# Mutating a nanobody against a sigma-70 family factor

Our target was a Sigma-70 family RNA polymerase sigma factor from Eubacteriales, or possibly one domain of it: MILIEDDRLAEALLGLSQKDREIFMMHWFLRMTDEQIAKYMDMARRTVNTRRQKAYRLLKELMGGEADD

Our starting binder was this nanobody: QVQLVESGGGLVQPGGSLRLSCAASGFSFSSYTDSWVRQAPGEGFEWVSSISSDGTTKDGDSAKGRFTTSRDDAKNTLYLQMSNLQPEDTGVYYCATWNFLGGGRIVASWGQGTQVTVSS

Modelled complex:
Amino acid sequence: MILIEDDRLAEALLGLSQKDREIFMMHWFLRMTDEQIAKYMDMARRTVNTRRQKAYRLLKELMGGEADD
Amino acid sequence: QVQLVESGGGLVQPGGSLRLSCAASGFSFSSYTDSWVRQAPGEGFEWVSSISSDGTTKDGDSAKGRFTTSRDDAKNTLYLQMSNLQPEDTGVYYCATWNFLGGGRIVASWGQGTQVTVSS
């Protein structure tokens, strides 16, 4: 069981758009590839990749940049 | 708190069927996106399928046409009905759930997994 109780991570995730949060969770939590996410969301794979990378970058910034990158 | 317990795995012959269950406690499945993920021996994780809070299902390529994901809200249980199983379906099957709660809280949990072995 994994429960996200880090207030900084939880707050950072809520700072993303709904689609970007879903993309992040599908990749980070469910281990889906960008191709799988693209099919799931009915989006181009390149768009998923771009939004996913943006989501990771924003989360790193919102959490103070202390996570290894 | 949040607990997921998978069951229903076992040994089955090729072409056979199994129904996996995932019982949840500490929260209601109907408010979450619930997913099945599997890991074959020596391989990475592979998303199998998901069911969202409104009951909409999405299937990965490996599940399409053979596996059906459903949820029984009264029993707070997620199901994966698998049919026409083949040796390449062998692996540990996990249920996973996630959602964003109010107040900046997030639930994200995997169960311990249940083994499915398809062998003649």

Numbering runs sequentially along each chain, with no antibody scheme. Every structure and binding effect here was predicted by a model, and none is an experimental finding.

The site was largely helical and hydrophobic. In the binder's CDR3 loop, W98 lay against target E22, M25, F29 and L30, while binder F100 and I106 covered a patch around target A10, L13 and L14. Binder A108 and W110 also met target F29, near the target's N-terminal strand. Elsewhere, binder W47, S50 and K58 gathered around target Y40.

Each design was made from, and compared with, the best one so far, which I'll call the template.

## F100L

We begin with F100L, which left predicted binding about the same. The binder's phenylalanine had touched target L13, L14, R21 and M25, whereas leucine reached only L14 and R21. Apparently a smaller hydrophobic side chain could stand in for the ring. The template kept F100.

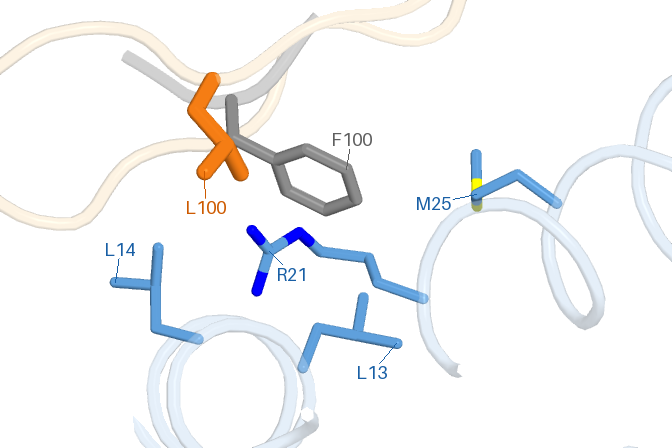
F100L, with the old side chain gray, the new one orange, and target L13, L14, R21 and M25 blue. Only one of the repeated predictions is pictured each time, with dashes for its possible hydrogen bonds; some don't hold up in repeat predictions, and the text doesn't count them.

## Y32F, I106L and V107L

Should Y32F, I106L and V107L be made together, the prediction went, recognition of the target would improve. Binder L106 exchanged target I4 for L9 while keeping A10 and L13, and binder F100 gained target A10. Binder L107 now grazed target L3 and I4, while position 32 still had no steady contact. A better hydrophobic fit was plausible, though no single mutation could take the credit. All three entered the template.

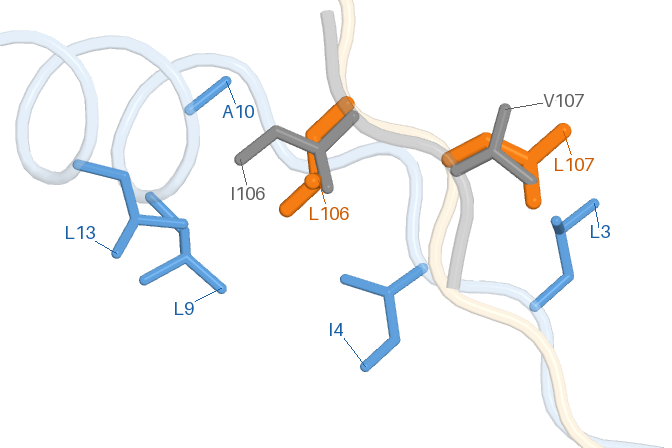
I106L and V107L beside target L3, I4, L9, A10 and L13.

## S50F, F100Y and G104F

As a result of S50F, F100Y and G104F, predicted affinity decreased. Binder F50 added target M32 to its Y40 contact, and binder F104 leaned on target L14. Binder Y100 made a hydrogen bond to the target's A10 backbone, but both it and binder L106 lost target L13. The added bulk may have unsettled the loop's packing, and the template stood.

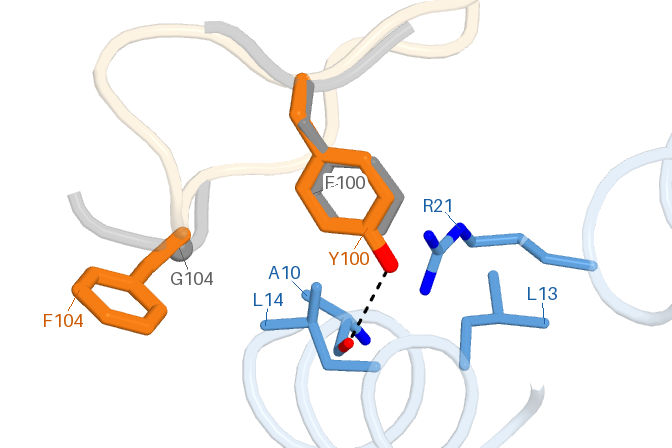
F100Y and G104F with target A10, L13, L14 and R21.

## S31D, W98Y and L107V

For S31D, W98Y and L107V, the verdict was that modelled affinity stayed near the template's. Binder Y98 lost target E22 but held M25, F29 and L30, suggesting that a smaller aromatic ring could cover that surface. Binder V107 only brushed target I4, and binder D31 made no steady contact. These mutations were not carried forward.

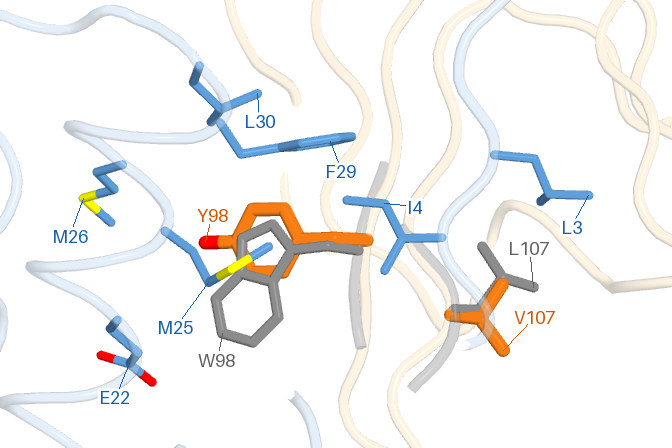
W98Y and L107V among target L3, I4, E22, M25, F29 and L30.

## R105K, L107K and A108G

The binder bearing R105K, L107K and A108G was predicted to engage the target less tightly than the template. Its K105 and K107 formed salt bridges with target D7 and E5, respectively. Binder G108 kept the backbone hydrogen bond with target I4 but, lacking alanine's methyl group, lost the packing against I4 and F29. Perhaps the salt bridges, which compete with water, could not repay that loss. The design was dropped.

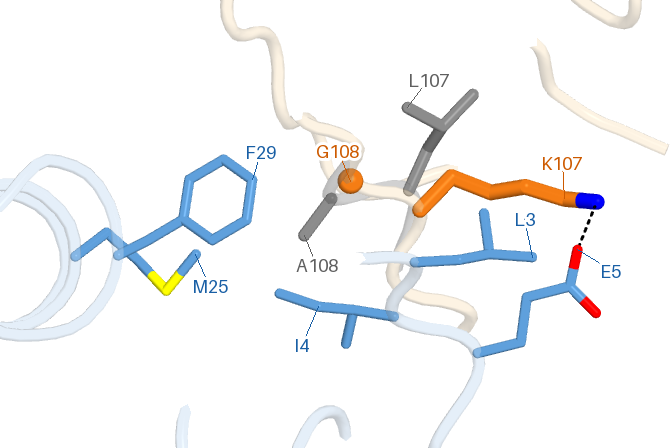
A108G and L107K near target I4, E5 and F29.

## T97Q

Next came T97Q, and predicted binding was diminished by it. Both side chains only skimmed target F29. Elsewhere the binder gained contacts with target I2, L3 and M25, but its L106 lost target L9 and L13. The cost may therefore have been indirect, through a shift in CDR3. T97 stayed.

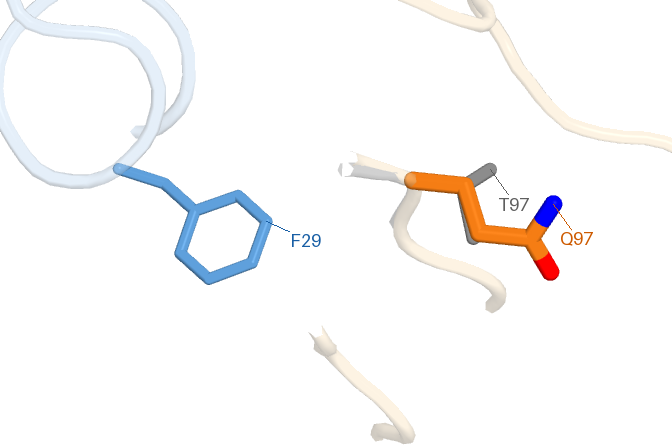
T97Q next to target F29.

## S31D

Were S31D made alone, recognition was expected to continue essentially unaltered. Neither serine nor aspartate touched the target steadily from this CDR1 position, so the new charge presumably had little to act on. The template kept serine.

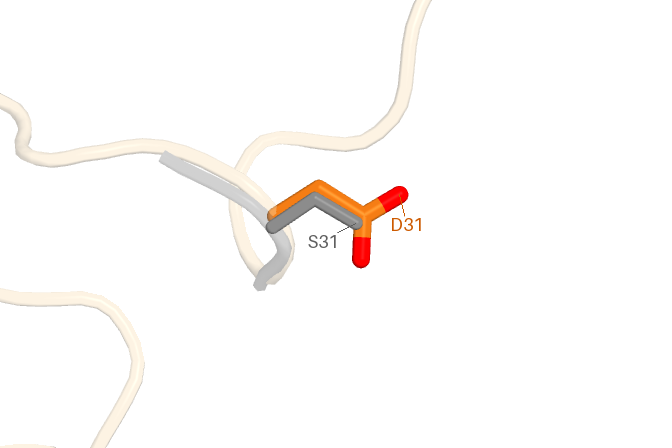
S31D, with no target residue close enough to be drawn.

## S109R

With S109R, computed affinity increased, and this became the template. Arginine still rested on target L3, but serine's hydrogen bond to the target's I2 backbone disappeared, and binder L106 lost target L13. A longer side chain might cover L3 better, but the contacts did not explain the gain.

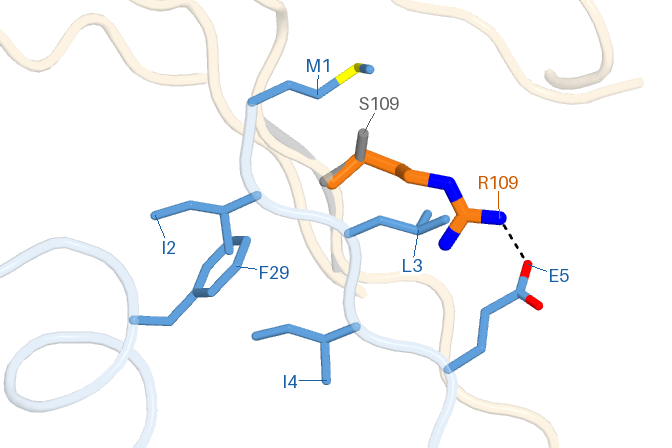
S109R alongside target M1, I2, L3, I4 and E5.

## T33L, S50E and R109T

The outcome for T33L, S50E and R109T was a predicted affinity far below the template's. Previously, binder T33 had grazed target Y40, binder S50 had sat against it, and binder R109 had met target L3. The new complex could not be modelled reliably, so there were no contacts to explain the fall. None of the three was kept.

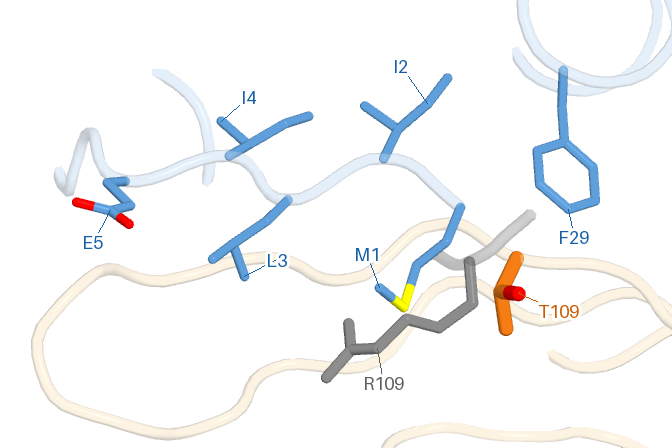
R109T with target I2, L3, I4 and E5.

## L106N

Carrying L106N, the binder was modelled as holding the target less tightly than the template did. Leucine had touched target L9 and A10, and asparagine kept only A10. Binder W110 also lost target R31. Because the two side chains are similar in size, the likely problem was a polar amide on a hydrophobic patch. Leucine remained.

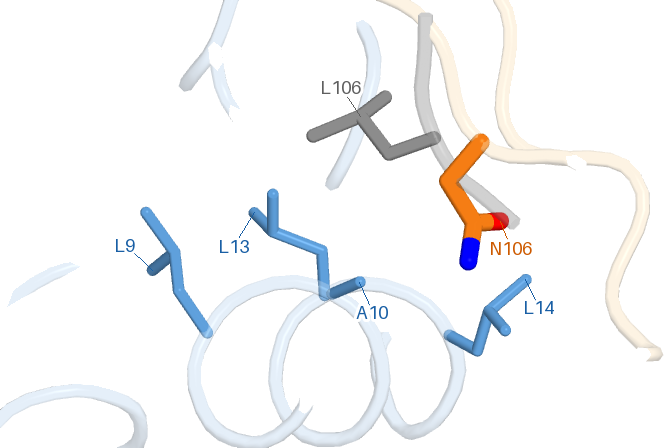
L106N facing target L9, A10, L13 and L14.

## S50F, A96F and A108G

Here the mutations were S50F, A96F and A108G, and predicted binding was greatly diminished. In the template, these small residues sat by target Y40, F29 and L30. No dependable structure emerged for the new design, so crowding by two rings and the loss of a methyl group were only possible explanations. The template was unchanged.

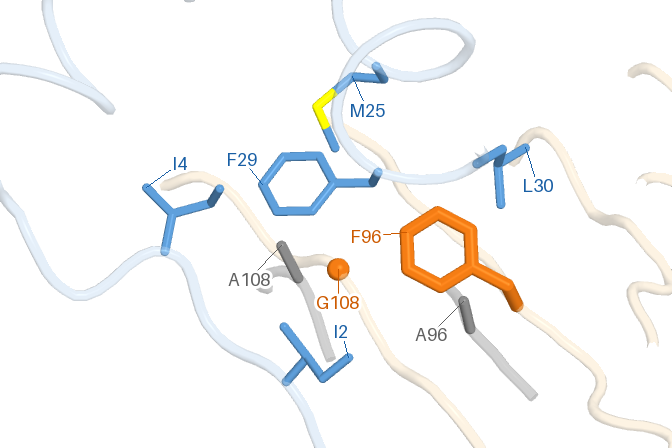
A108G and A96F with target I4, M25, F29 and L30.

## T33D, S50N and K58L

Should T33D, S50N and K58L be combined, the model said, recognition would deteriorate. Binder D33, N50 and S52 all gained hydrogen bonds to target Y40, and binder L58 still touched it. However, binder W47 lost its packing on that ring, and binder K64 came near the like charge of target K39. Those costs may have outweighed the hydrogen bonds, and the design was set aside.

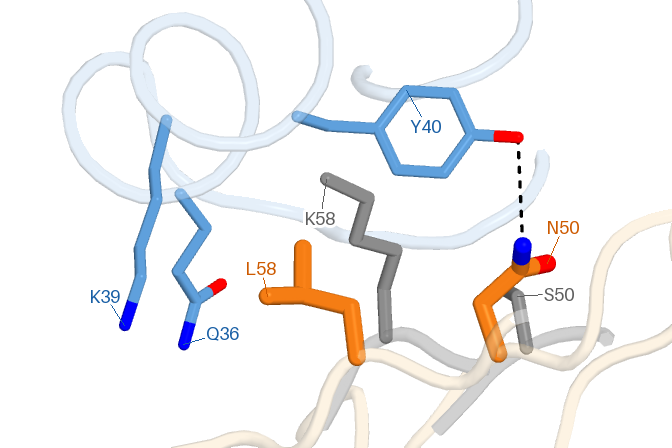
K58L and S50N around target Q36, K39 and Y40.

## D34L, F100L and R109M

Following D34L, F100L and R109M, predicted affinity rose, giving a new template. Binder L100 held target A10, L14 and R21 but released L13, which binder L106 regained. Binder M109 offered target L3 an uncharged, hydrophobic partner, and binder V2 and Q3 picked up target L3 and M1, respectively. Binder position 34 had no steady contact before or after. F100L alone had been neutral on an earlier template, hinting that the other mutations, or the combination, mattered.

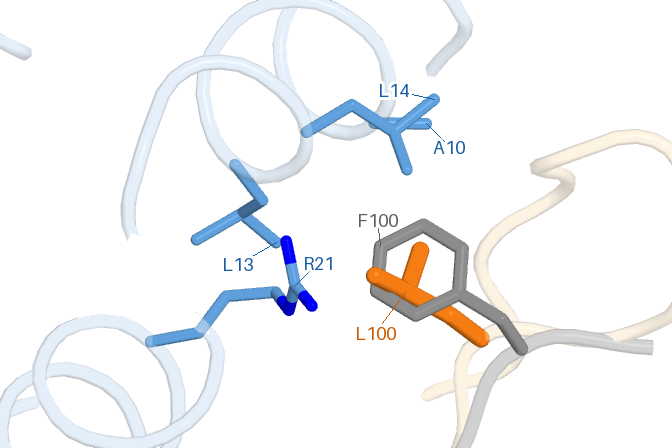
F100L against target A10, L13, L14 and R21.

## G104E, L106I and A108G

As for G104E, L106I and A108G, modelled affinity fell far short of the template's. Binder I106 kept target L13 but lost L9 and A10, and binder G108 again lost target F29 while preserving its backbone hydrogen bond. Binder E104 scarcely reached target L14, and binder L100 lost target R21. Thinner packing across CDR3 seemed the likely cause, and the template stood.

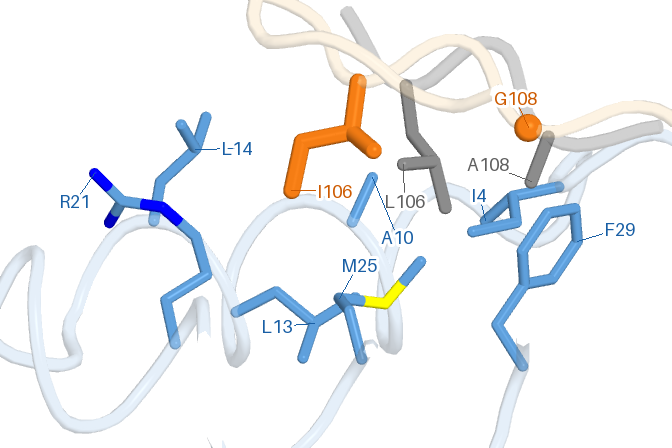
L106I and A108G with target I4, A10, L13 and F29.

## L34N, L100F and M109S

The binder with L34N, L100F and M109S was predicted to engage far less tightly than the template. Its F100 regained target L13 as its L106 lost it, and its W98 lost target L30. Binder S109 still touched target L3, though serine offers little nonpolar surface, and binder N34 had no steady contact. Since phenylalanine and leucine had once been interchangeable at 100, suspicion fell on positions 34 and 109, without proof. Nothing was carried forward.

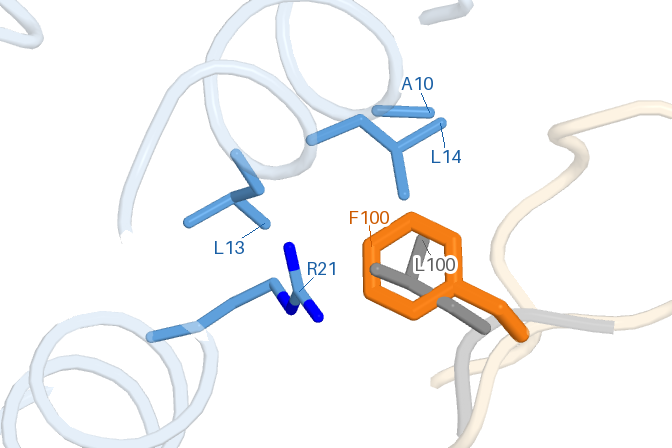
L100F beside target A10, L13, L14 and R21.

## S35Q, L100P and L107I

We turn to S35Q, L100P and L107I, which sharply reduced predicted binding. Binder S35 had touched target L30, binder L100 had covered target A10, L14 and R21, and binder L107 had skimmed the target's strand. Proline might have distorted CDR3, but the new binder could not be placed with confidence. The template remained.

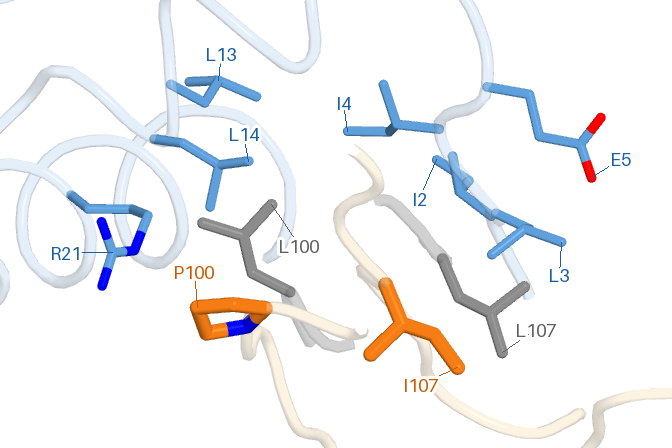
L100P and L107I with target L3, I4, L13, L14 and R21.

## K58Y, R105M and A108W

Were K58Y, R105M and A108W introduced, recognition was expected to deteriorate severely. Binder K58 had lain against target Y40, binder R105 had grazed target A10, and binder A108 had sat by target I4 and F29. Tryptophan may have been too large there, although no trustworthy arrangement was available to confirm it. These mutations were discarded.

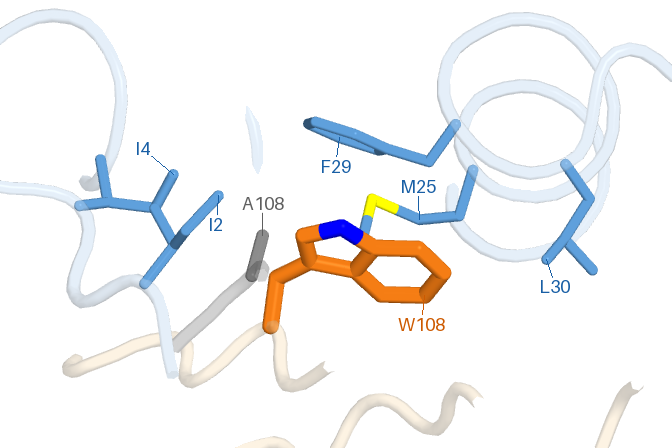
A108W near target I2, I4, M25, F29 and L30.

## What this target wanted

The best design overall came from the D34L, F100L and R109M step: QVQLVESGGGLVQPGGSLRLSCAASGFSFSSFTLSWVRQAPGEGFEWVSSISSDGTTKDGDSAKGRFTTSRDDAKNTLYLQMSNLQPEDTGVYYCATWNLLGGGRLLAMWGQGTQVTVSS

Relative to the start, it carried Y32F, D34L, F100L, I106L, V107L and S109M. Its predicted binding was far better, and its interface was modelled confidently.

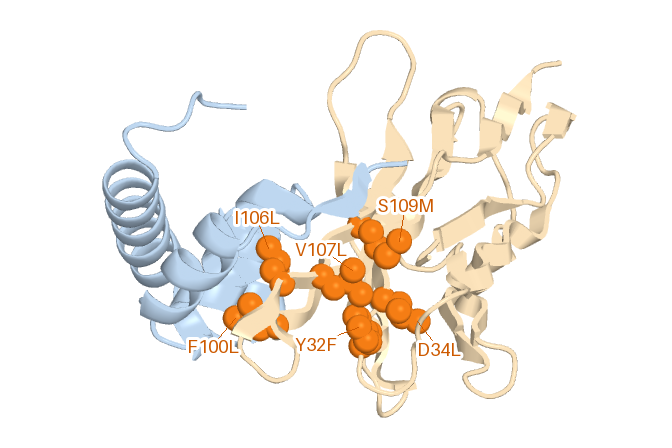
The whole final complex, with the target pale blue, the binder pale orange, and side chains that differ from the start as orange spheres.

So what should you take away? The predictions favored a closely fitted, hydrophobic CDR3. That meant an aromatic residue at binder position 98 over target M25, F29 and L30, leucine or phenylalanine at 100 by target L14 and R21, and leucine at 106 on target L9, A10 and L13. Along the target's strand, the best design used backbone hydrogen bonds from its A108 and W110, both of which also met target F29. A long side chain at 109, methionine or arginine, appeared to suit target L3. Binder W47 and K58 covered target Y40, with a small serine nearby at 50.

The predictions argued against a polar amide at 106 and against glutamine at 97. Every design that replaced binder S50, K58 or A108 also fared worse, although each carried other mutations too. And designs that added salt bridges or hydrogen bonds while giving up packing lost predicted affinity, so on this surface the models favored protecting the hydrophobic fit first.